# Mutating a minibinder against the exodeoxyribonuclease VII small subunit

The target is the exodeoxyribonuclease VII small subunit from Bacteroidales.

Target sequence: MTQRISYAEAIKRLEAIVNQIENSELEIDDLTKRIKEANELIQICTDKLTQVDQEVEKILIERKSIEE

Starting binder sequence: PNYSAKDIASELRKIKRKEKRIKKGIKMLKLVMKGQDILSDYKTGKSDLTKEEVIKEIKEIMEDMKKYEDAYPKLFKDLQKLFKKSIKKLRNN

Here is the predicted structure of the unmutated complex.
């Protein structure tokens, strides 16, 4: 799984995997593969959100400085 | 990360909480920008609003910002103080 996937696509796929696990919809042969995919998606989503959170906070600080 | 099946749902919940914080930050930023534009337009003569109407608009923005206080509480407090200072400057002119 590459980090070229959008956040929207990554979170949608992660939600689907969680739903499948919670509803026992995965065959045993697929479970290990889906857990590995979920771990990759968690890292992707977390990295993207951390970057955006830092940018939002930076812009808010910059706006505070403009008004004094 | 090497999360077990039982922990994956918990990690999704953490991701969703961080997403919600970011959305609140964006909404607060939009309110701050609106207030700054109103003040700038008034100061530069581009506004049709009276001083009293500008103060009312800024107070409404400050009230609306309260919805997002929990996401960025220190910045919220600082930005509230800056808008209060702007209102005071308008009243003294």
């Amino acid at each position: 799984m590459t980090q070229r996937i959008s956040y929207a696509e990554a979170i949608k796929r992660l939600e689907a995997i969680v739903n499948q696990i919670e509803n026992s919809e995965l065959e045993i042969d697929d479970l290990t593969k889906r857990i590995k995919e979920a771990n990759e998606l968690i890292q992707i989503c977390t990295d993207k959100l951390t970057q955006v959170d830092q940018e939002v906070e930076k812009i808010l600080i910059e706006r505070k400085s403009i008004e004094e | 990360p090497n999360y077990s099946a039982k922990d994956i749902a918990s990690e999704l919940r953490k991701i969703k909480r961080k997403e919600k914080r970011i959305k609140k930050g964006i909404k607060m930023l939009k309110l701050v920008m609106k207030g700054q534009d109103i003040l700038s337009d008034y100061k530069t003569g581009k506004s049709d609003l009276t001083k009293e109407e500008v103060i009312k608009e800024i107070k409404e923005i400050m009230e609306d910002m309260k919805k997002y206080e929990d996401a960025y509480p220190k910045l919220f407090k600082d930005l509230q103080k800056l808008f209060k200072k702007s209102i005071k400057k308008l009243r003294n002119n």

Every structure and binding outcome here is a computational prediction, not a laboratory measurement.

## Glutamate 11 to alanine and leucine 82 to arginine

The first candidate changes glutamate 11 to alanine in the binder's first helix and leucine 82 to arginine in its third. Glu11 rests against the target's Ile42, while Leu82 meets target Lys64, Glu67 and Glu68.

With these mutations, the binder is predicted to bind about as strongly, so the starting design remains the baseline. Ala11 still reaches Ile42, and Arg82 hydrogen-bonds to the backbone of Lys64 and Glu67. Binder Asn2, however, loses its backbone hydrogen bond to target Asn39, so gains and losses may cancel.

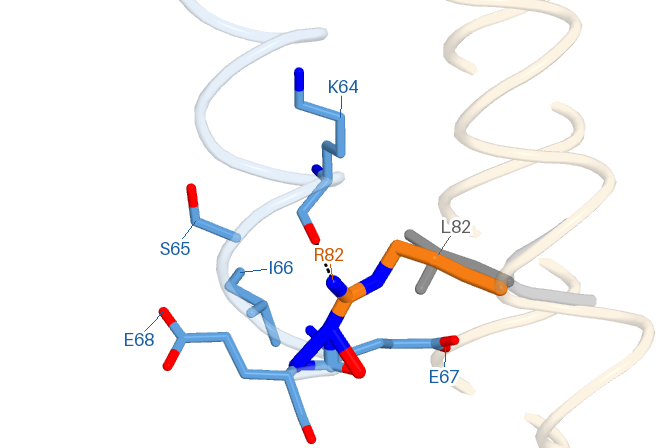
Leucine 82 to arginine beside target residues Lys64 to Glu68, with the old side chain gray, the new one orange and the target's residues blue. Only one of the repeated predictions is pictured each time, with dashes for its possible hydrogen bonds; only those that persist from model to model count as bonds in the text.

## Tyrosine 72 to asparagine

Next, tyrosine 72 changes to asparagine in a binder loop. The tyrosine hydrogen-bonds to target Asp53 and lies against Glu57 and Leu60.

In the computational screen, this mutation strengthens binding, and the candidate becomes the baseline. Asn72 only grazes Glu57, but binder Leu75 gains a contact with target Lys64. Removing the bulky ring may let the third helix settle more comfortably, even at the cost of a hydrogen bond.

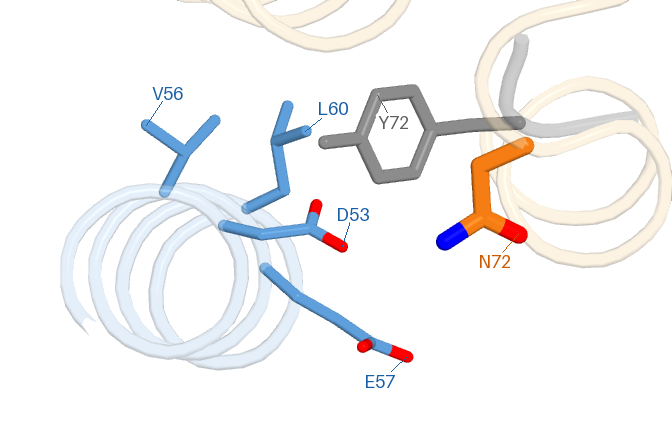
Tyrosine 72 to asparagine, with target Asp53, Val56, Glu57 and Leu60.

## Leucine 12 to alanine and isoleucine 15 to valine

This candidate changes leucine 12 to alanine and isoleucine 15 to valine, both in the first helix. Leu12 touches target Ile11, Leu14, Glu15 and Val18, and Ile15 touches target Tyr7, Ile42, Cys45 and Leu49.

After these mutations, the modelled binder holds on far more loosely than the baseline, and both are discarded. Ala12 reaches only Leu14, Val15 merely brushes its surroundings, and binder Ile8 loses target Ile42. Shortening both side chains probably leaves a hydrophobic surface poorly covered, though their shares of the loss cannot be separated.

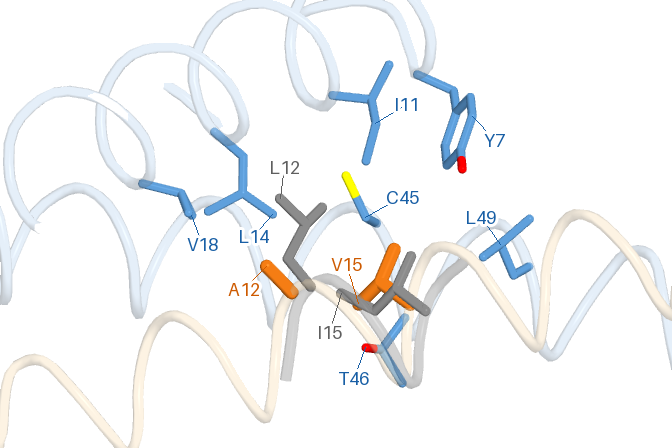
Leucine 12 to alanine and isoleucine 15 to valine, among target Tyr7, Ile11, Leu14, Val18, Cys45, Thr46 and Leu49.

## Leucine 75 to aspartate and leucine 82 to alanine

In the third helix, leucine 75 changes to aspartate and leucine 82 to alanine. Leu75 lies against target Leu60, Ile61 and Lys64, and Leu82 against Lys64, Glu67 and Glu68.

Edited this way, the binder is expected to bind more strongly, and both mutations enter the baseline. Asp75 keeps Leu60 and forms a salt bridge with Lys64, while Ala82 retains only Glu67. Binder Asn72 now reaches Leu60, and binder Ile15 loses target Leu49. The new charge pair may outweigh Asp75's closeness to the target's similarly charged Glu57, but neither mutation is tested alone.

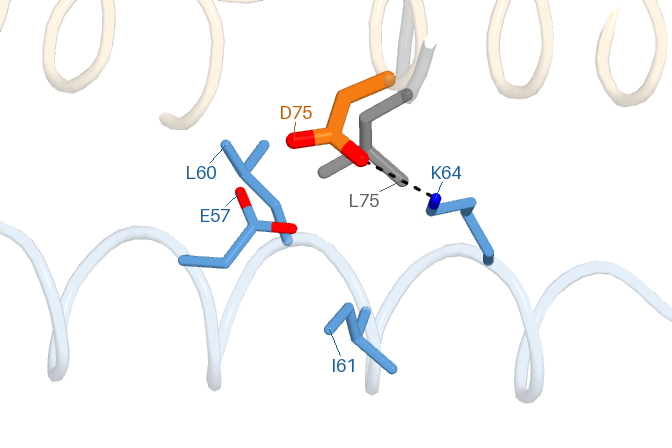
Leucine 75 to aspartate, with target Glu57, Leu60, Ile61 and Lys64.

## Tyrosine 3 to phenylalanine

Here tyrosine 3 changes to phenylalanine in the binder's opening loop. Tyr3 sits against target Asn39 and Ile42 and makes a backbone hydrogen bond with Asn39.

The screen predicts essentially unchanged binding, so Tyr3 stays. Phe3 makes the same contacts, which suggests that the tyrosine's hydroxyl contributes little.

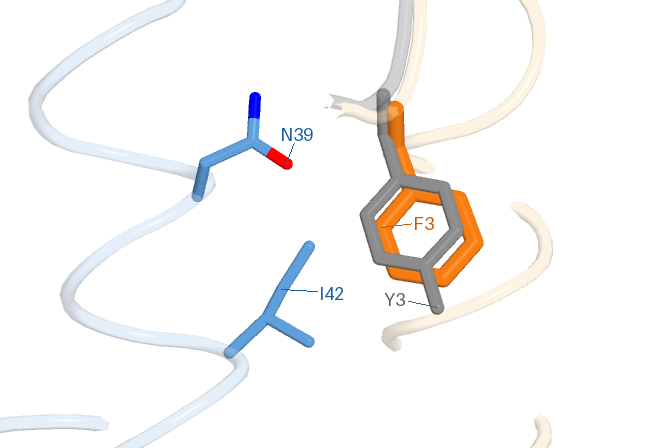
Tyrosine 3 to phenylalanine, with target Asn39 and Ile42.

## Arginine 21 to lysine and lysine 85 to proline

This candidate changes arginine 21 to lysine in the first helix and lysine 85 to proline in the third. Arg21 forms a salt bridge with target Asp53, while Lys85 has no consistent partner on the target.

After these mutations, the predicted hold is looser than the baseline's, and neither is kept. Neither new residue engages the target reliably, and binder Asn72 loses target Leu60. Lysine keeps the charge but lacks arginine's reach and broad hydrogen-bonding group. Proline, with no backbone amide hydrogen, can disrupt a helix. Either could explain the loss.

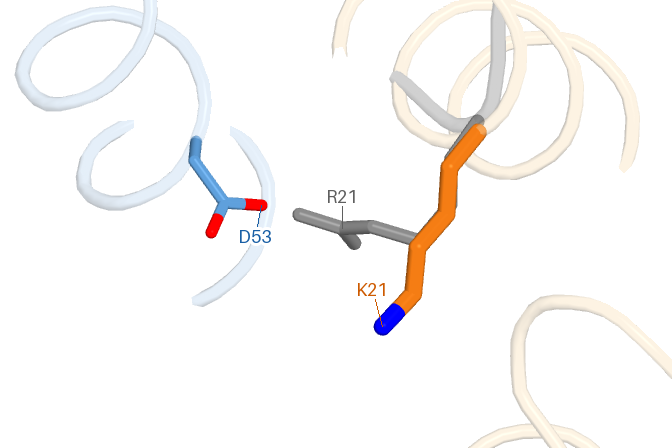
Arginine 21 to lysine, with target Asp53.

## Serine 86 to arginine

Serine 86 changes to arginine late in the third helix, where the serine hydrogen-bonds to target Glu67.

With this mutation, the binder is predicted to bind about as strongly, and the baseline stands. Arg86 forms a salt bridge with Glu67, lies against Glu68 and hydrogen-bonds to its backbone. These partners belong to the target's terminal loop, where mobility and exposure to water may make extra polar contacts worth little.

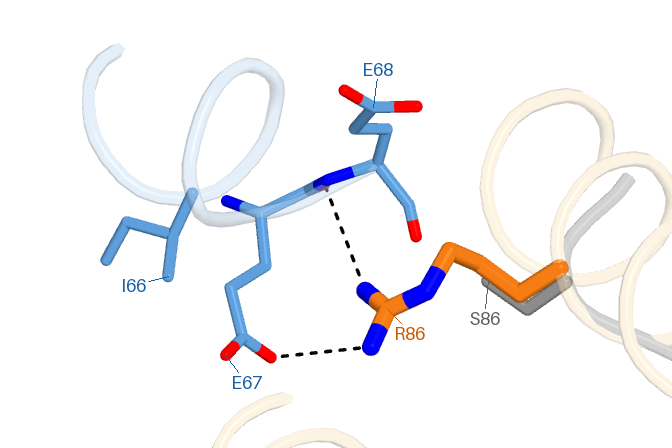
Serine 86 to arginine, with target Ile66, Glu67 and Glu68.

## Leucine 39 to methionine

Leucine 39 changes to methionine in the first helix. The leucine makes only glancing contact with target Glu67.

In the screen, computed binding stays about the same, so Leu39 remains. Met39 has no lasting contact with the target. One hydrophobic residue replaces another at the edge of the interface, apparently with little at stake.

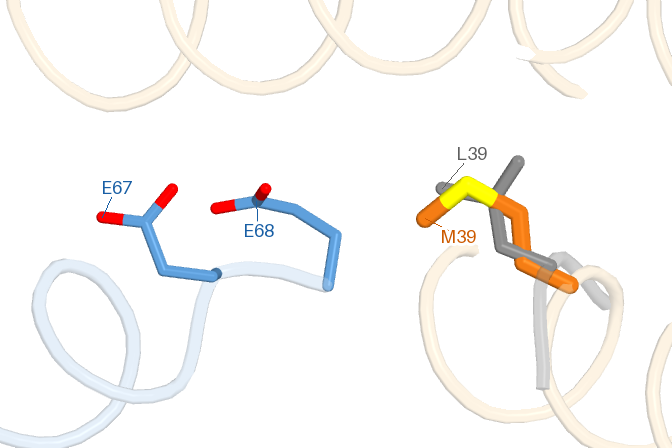
Leucine 39 to methionine, with target Glu67 and Glu68.

## Aspartate 78 to glycine and alanine 82 to serine

Back in the third helix, aspartate 78 changes to glycine and alanine 82 to serine. Asp78 lies against target Lys64 and forms a salt bridge with it, while Ala82 touches target Glu67.

After these mutations, the modelled binder holds on about as tightly as the baseline, which is retained. Gly78 and Ser82 only skim the target. The lost salt bridge may be dispensable because binder Asp75 already pairs with Lys64. An unfavorable approach of binder Lys74 to that lysine also disappears, which could compensate.

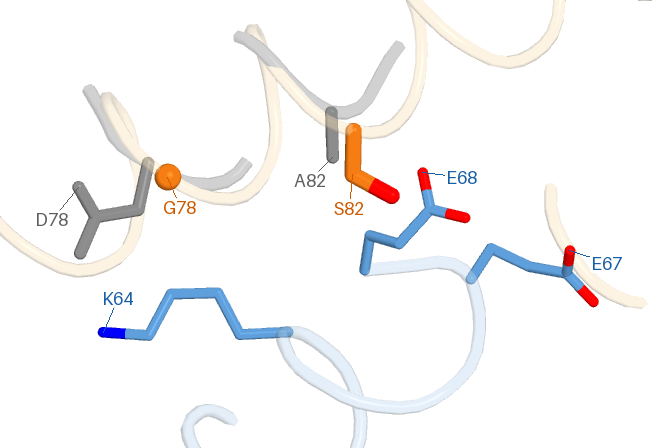
Aspartate 78 to glycine and alanine 82 to serine, with target Lys64, Glu67 and Glu68.

## Leucine 12 to tyrosine

Leucine 12 changes to tyrosine in the first helix. In the current baseline, the leucine touches target Leu14, Glu15 and Val18.

Edited this way, the binder is expected to bind about as strongly, so the mutation is set aside. Tyr12 adds a contact with target Ile11 and a hydrogen bond to Glu15. Binder Arg13 gains a salt bridge with target Glu22, but binder Lys16 loses its own with Glu15, and binder Ile15 loses target Tyr7. The ring appears to fit by trading some contacts for others.

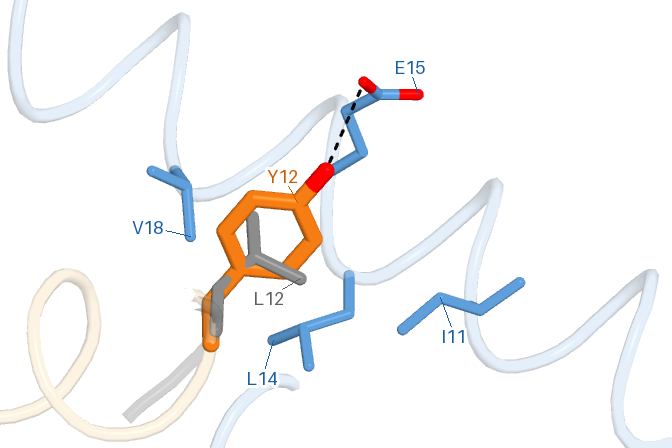
Leucine 12 to tyrosine, with target Ile11, Leu14, Glu15 and Val18.

## Tyrosine 3 to leucine and phenylalanine 83 to methionine

This candidate changes tyrosine 3 to leucine in the opening loop and phenylalanine 83 to methionine in the third helix. Tyr3 contacts target Asn39 and Ile42, while Phe83 just brushes target Glu67.

The screen predicts weaker binding, and both mutations are dropped. Leu3 keeps its contacts with Asn39 but misses Ile42, Met83 has no regular target partner, and binder Met33 loses target Arg63. Since phenylalanine is tolerated at position 3, a ring may be what reaches Ile42, although Met83 could also be responsible for the loss.

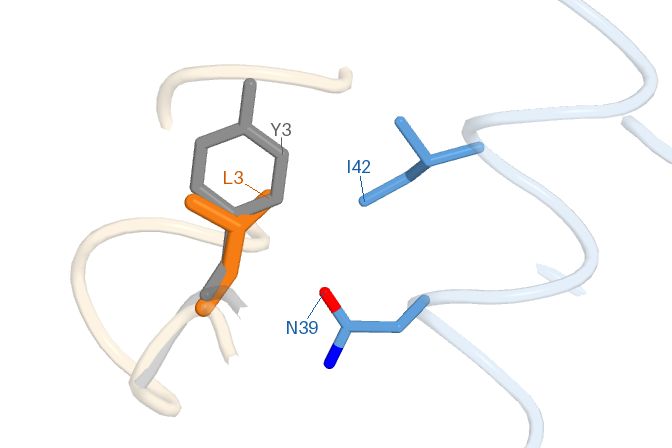
Tyrosine 3 to leucine, with target Asn39 and Ile42.

## Isoleucine 8 to asparagine

Isoleucine 8 changes to asparagine in the first helix. The isoleucine nestles among target Ile35, Ala38 and Ile42.

After this mutation, the predicted hold is far looser than the baseline's, so Ile8 stays. The binder adopts a different pose, with Asn8 against target Ile28. The original hydrophobic patch offers a polar amide little to hydrogen-bond with, so Ile8 probably serves as an anchor.

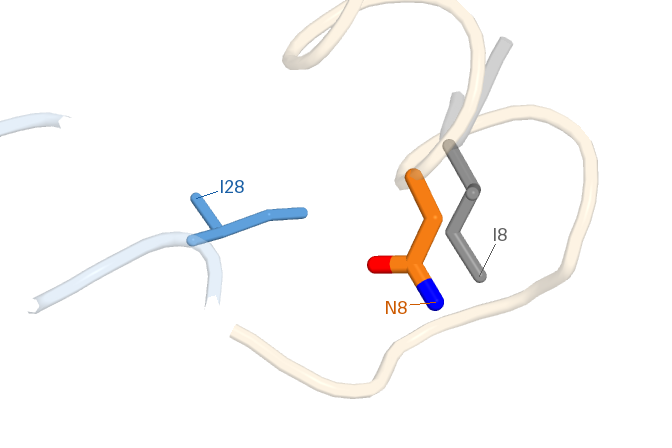
Isoleucine 8 to asparagine, with target Ile28 and the old binder laid onto the new pose.

## Leucine 12 to phenylalanine and alanine 82 to valine

Leucine 12 changes to phenylalanine in the first helix, and alanine 82 to valine in the third. Leu12 touches target Leu14, Glu15 and Val18, and Ala82 touches target Glu67.

With these mutations, the binder is predicted to bind more strongly, and the candidate becomes the baseline. Phe12 adds target Ile11, and Val82 rests against target Lys64 instead of Glu67. Binder Ile8 gains target Ile21, while binder Ala9 and Arg13 engage target Glu22. Binder Lys16 again loses its salt bridge with Glu15. Fuller hydrophobic packing is a plausible reason, but Tyr12 makes similar contacts without a gain, so the ring cannot take the credit alone.

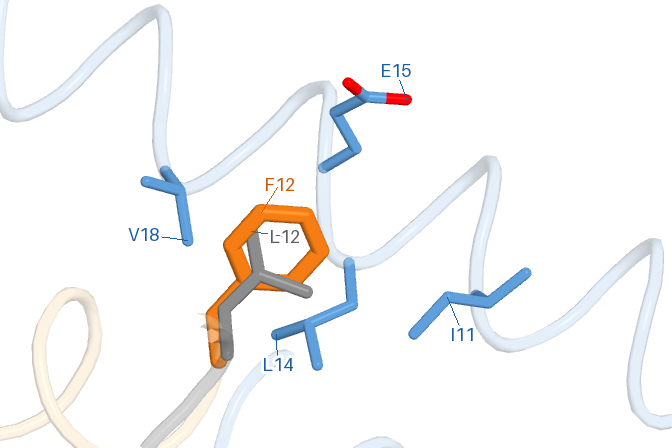
Leucine 12 to phenylalanine, with target Ile11, Leu14, Glu15 and Val18.

## Isoleucine 22 to leucine

Isoleucine 22 changes to leucine in the first helix, where it lies against target Leu49 and Asp53.

In the screen, computed binding weakens, and Ile22 is retained. Leu22 keeps Asp53 but exchanges Leu49 for target Val52 and Val56, and binder Met33 loses target Arg63. The two side chains are the same size but branch at different carbons, so shape probably matters here.

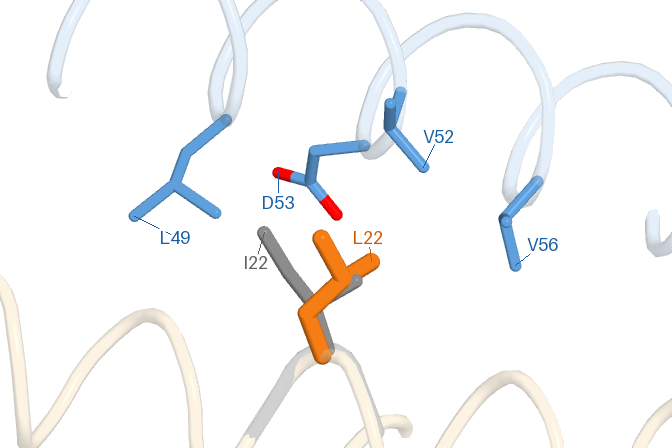
Isoleucine 22 to leucine, with target Leu49, Val52, Asp53 and Val56.

## Leucine 39 to methionine and leucine 79 to glutamate

This candidate changes leucine 39 to methionine in the first helix and leucine 79 to glutamate in the third. Leu39 now has no consistent target contact, while Leu79 lies against target Arg63 and Lys64.

After these mutations, the modelled binder holds on more loosely than the baseline, and neither is adopted. Met39 stays clear of the target, and Glu79 only grazes Leu60 and Lys64. Binder Asp37 gains a salt bridge with Arg63, but binder Val32 loses its contact with that residue, and binder Gln36 its hydrogen bond to the Arg63 backbone. Met39 alone is neutral on an earlier baseline, so Glu79 is the likelier cause. Leucine probably suits the long hydrocarbon stems of arginine and lysine, which a nearby negative charge does not cover as well.

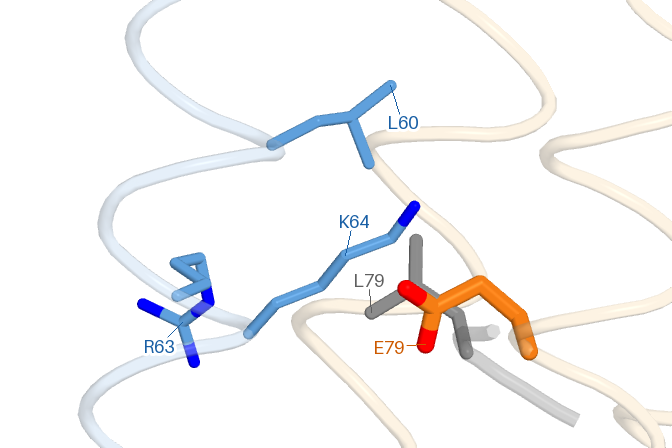
Leucine 79 to glutamate, with target Leu60, Arg63 and Lys64.

## Phenylalanine 12 to tyrosine

Phenylalanine 12 changes to tyrosine in the first helix. Its ring sits against target Ile11, Leu14, Glu15 and Val18.

Edited this way, the binder is expected to bind about as strongly, so Phe12 stays. Tyr12 preserves these contacts and adds a hydrogen bond to Glu15. That bond may only repay the cost of taking the hydroxyl out of water.

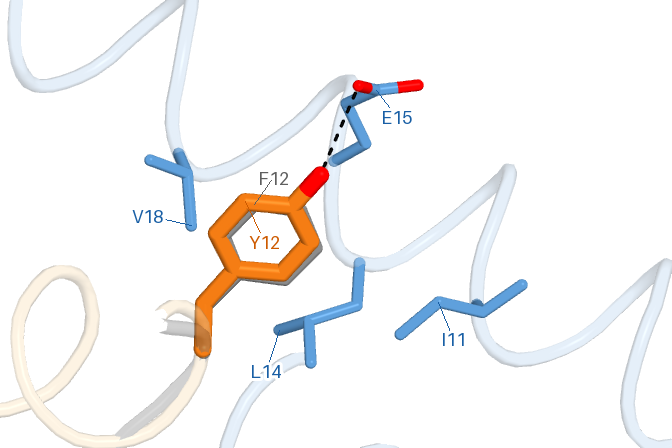
Phenylalanine 12 to tyrosine, with target Ile11, Leu14, Glu15 and Val18.

## The final design

The best design carries leucine 12 to phenylalanine, tyrosine 72 to asparagine, leucine 75 to aspartate and alanine in place of the original leucine 82 later replaced by valine. It is predicted to bind far more strongly than the starting binder, and its interface is modelled with confidence.

Final binder sequence: PNYSAKDIASEFRKIKRKEKRIKKGIKMLKLVMKGQDILSDYKTGKSDLTKEEVIKEIKEIMEDMKKYEDANPKDFKDLQKVFKKSIKKLRNN

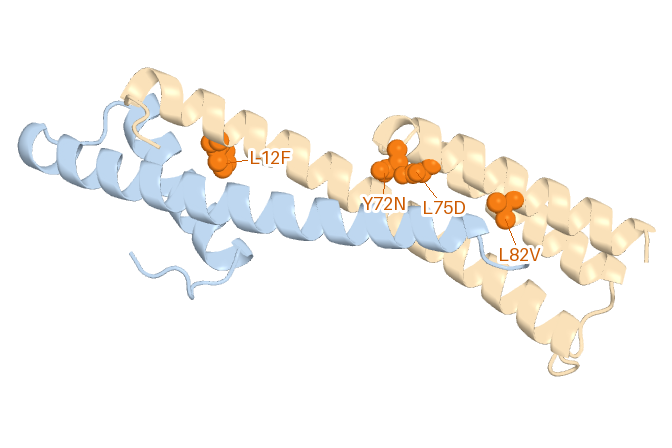
The whole final complex, with the target pale blue, the binder pale orange and the side chains that differ from the start as orange spheres.

## What this target wants from a binder

The predictions favor well-fitted hydrophobic side chains along the binder's first helix. Ile8 covers the patch around target Ile35, Ala38 and Ile42. Position 12 accepts leucine, phenylalanine or tyrosine against target Leu14 and Val18, with Ile15 beside it on target Ile42 and Cys45. Position 22 prefers isoleucine to leucine. Paired mutations more tentatively support a ring at binder position 3 and Arg21 opposite target Asp53.

Around target Leu60, Arg63 and Lys64, the predictions favor asparagine over tyrosine at binder position 72 and leucine over glutamate at 79. Asp75, paired with Lys64, and the compact Val82 each belong to an improved candidate, though neither is tested alone.

They argue against a polar residue at binder position 8, against shrinking 12 and 15 together, and, less certainly, against proline in the third helix. Extra polar contacts with target Glu15 or the terminal Glu67 and Glu68 bring no clear predicted gain.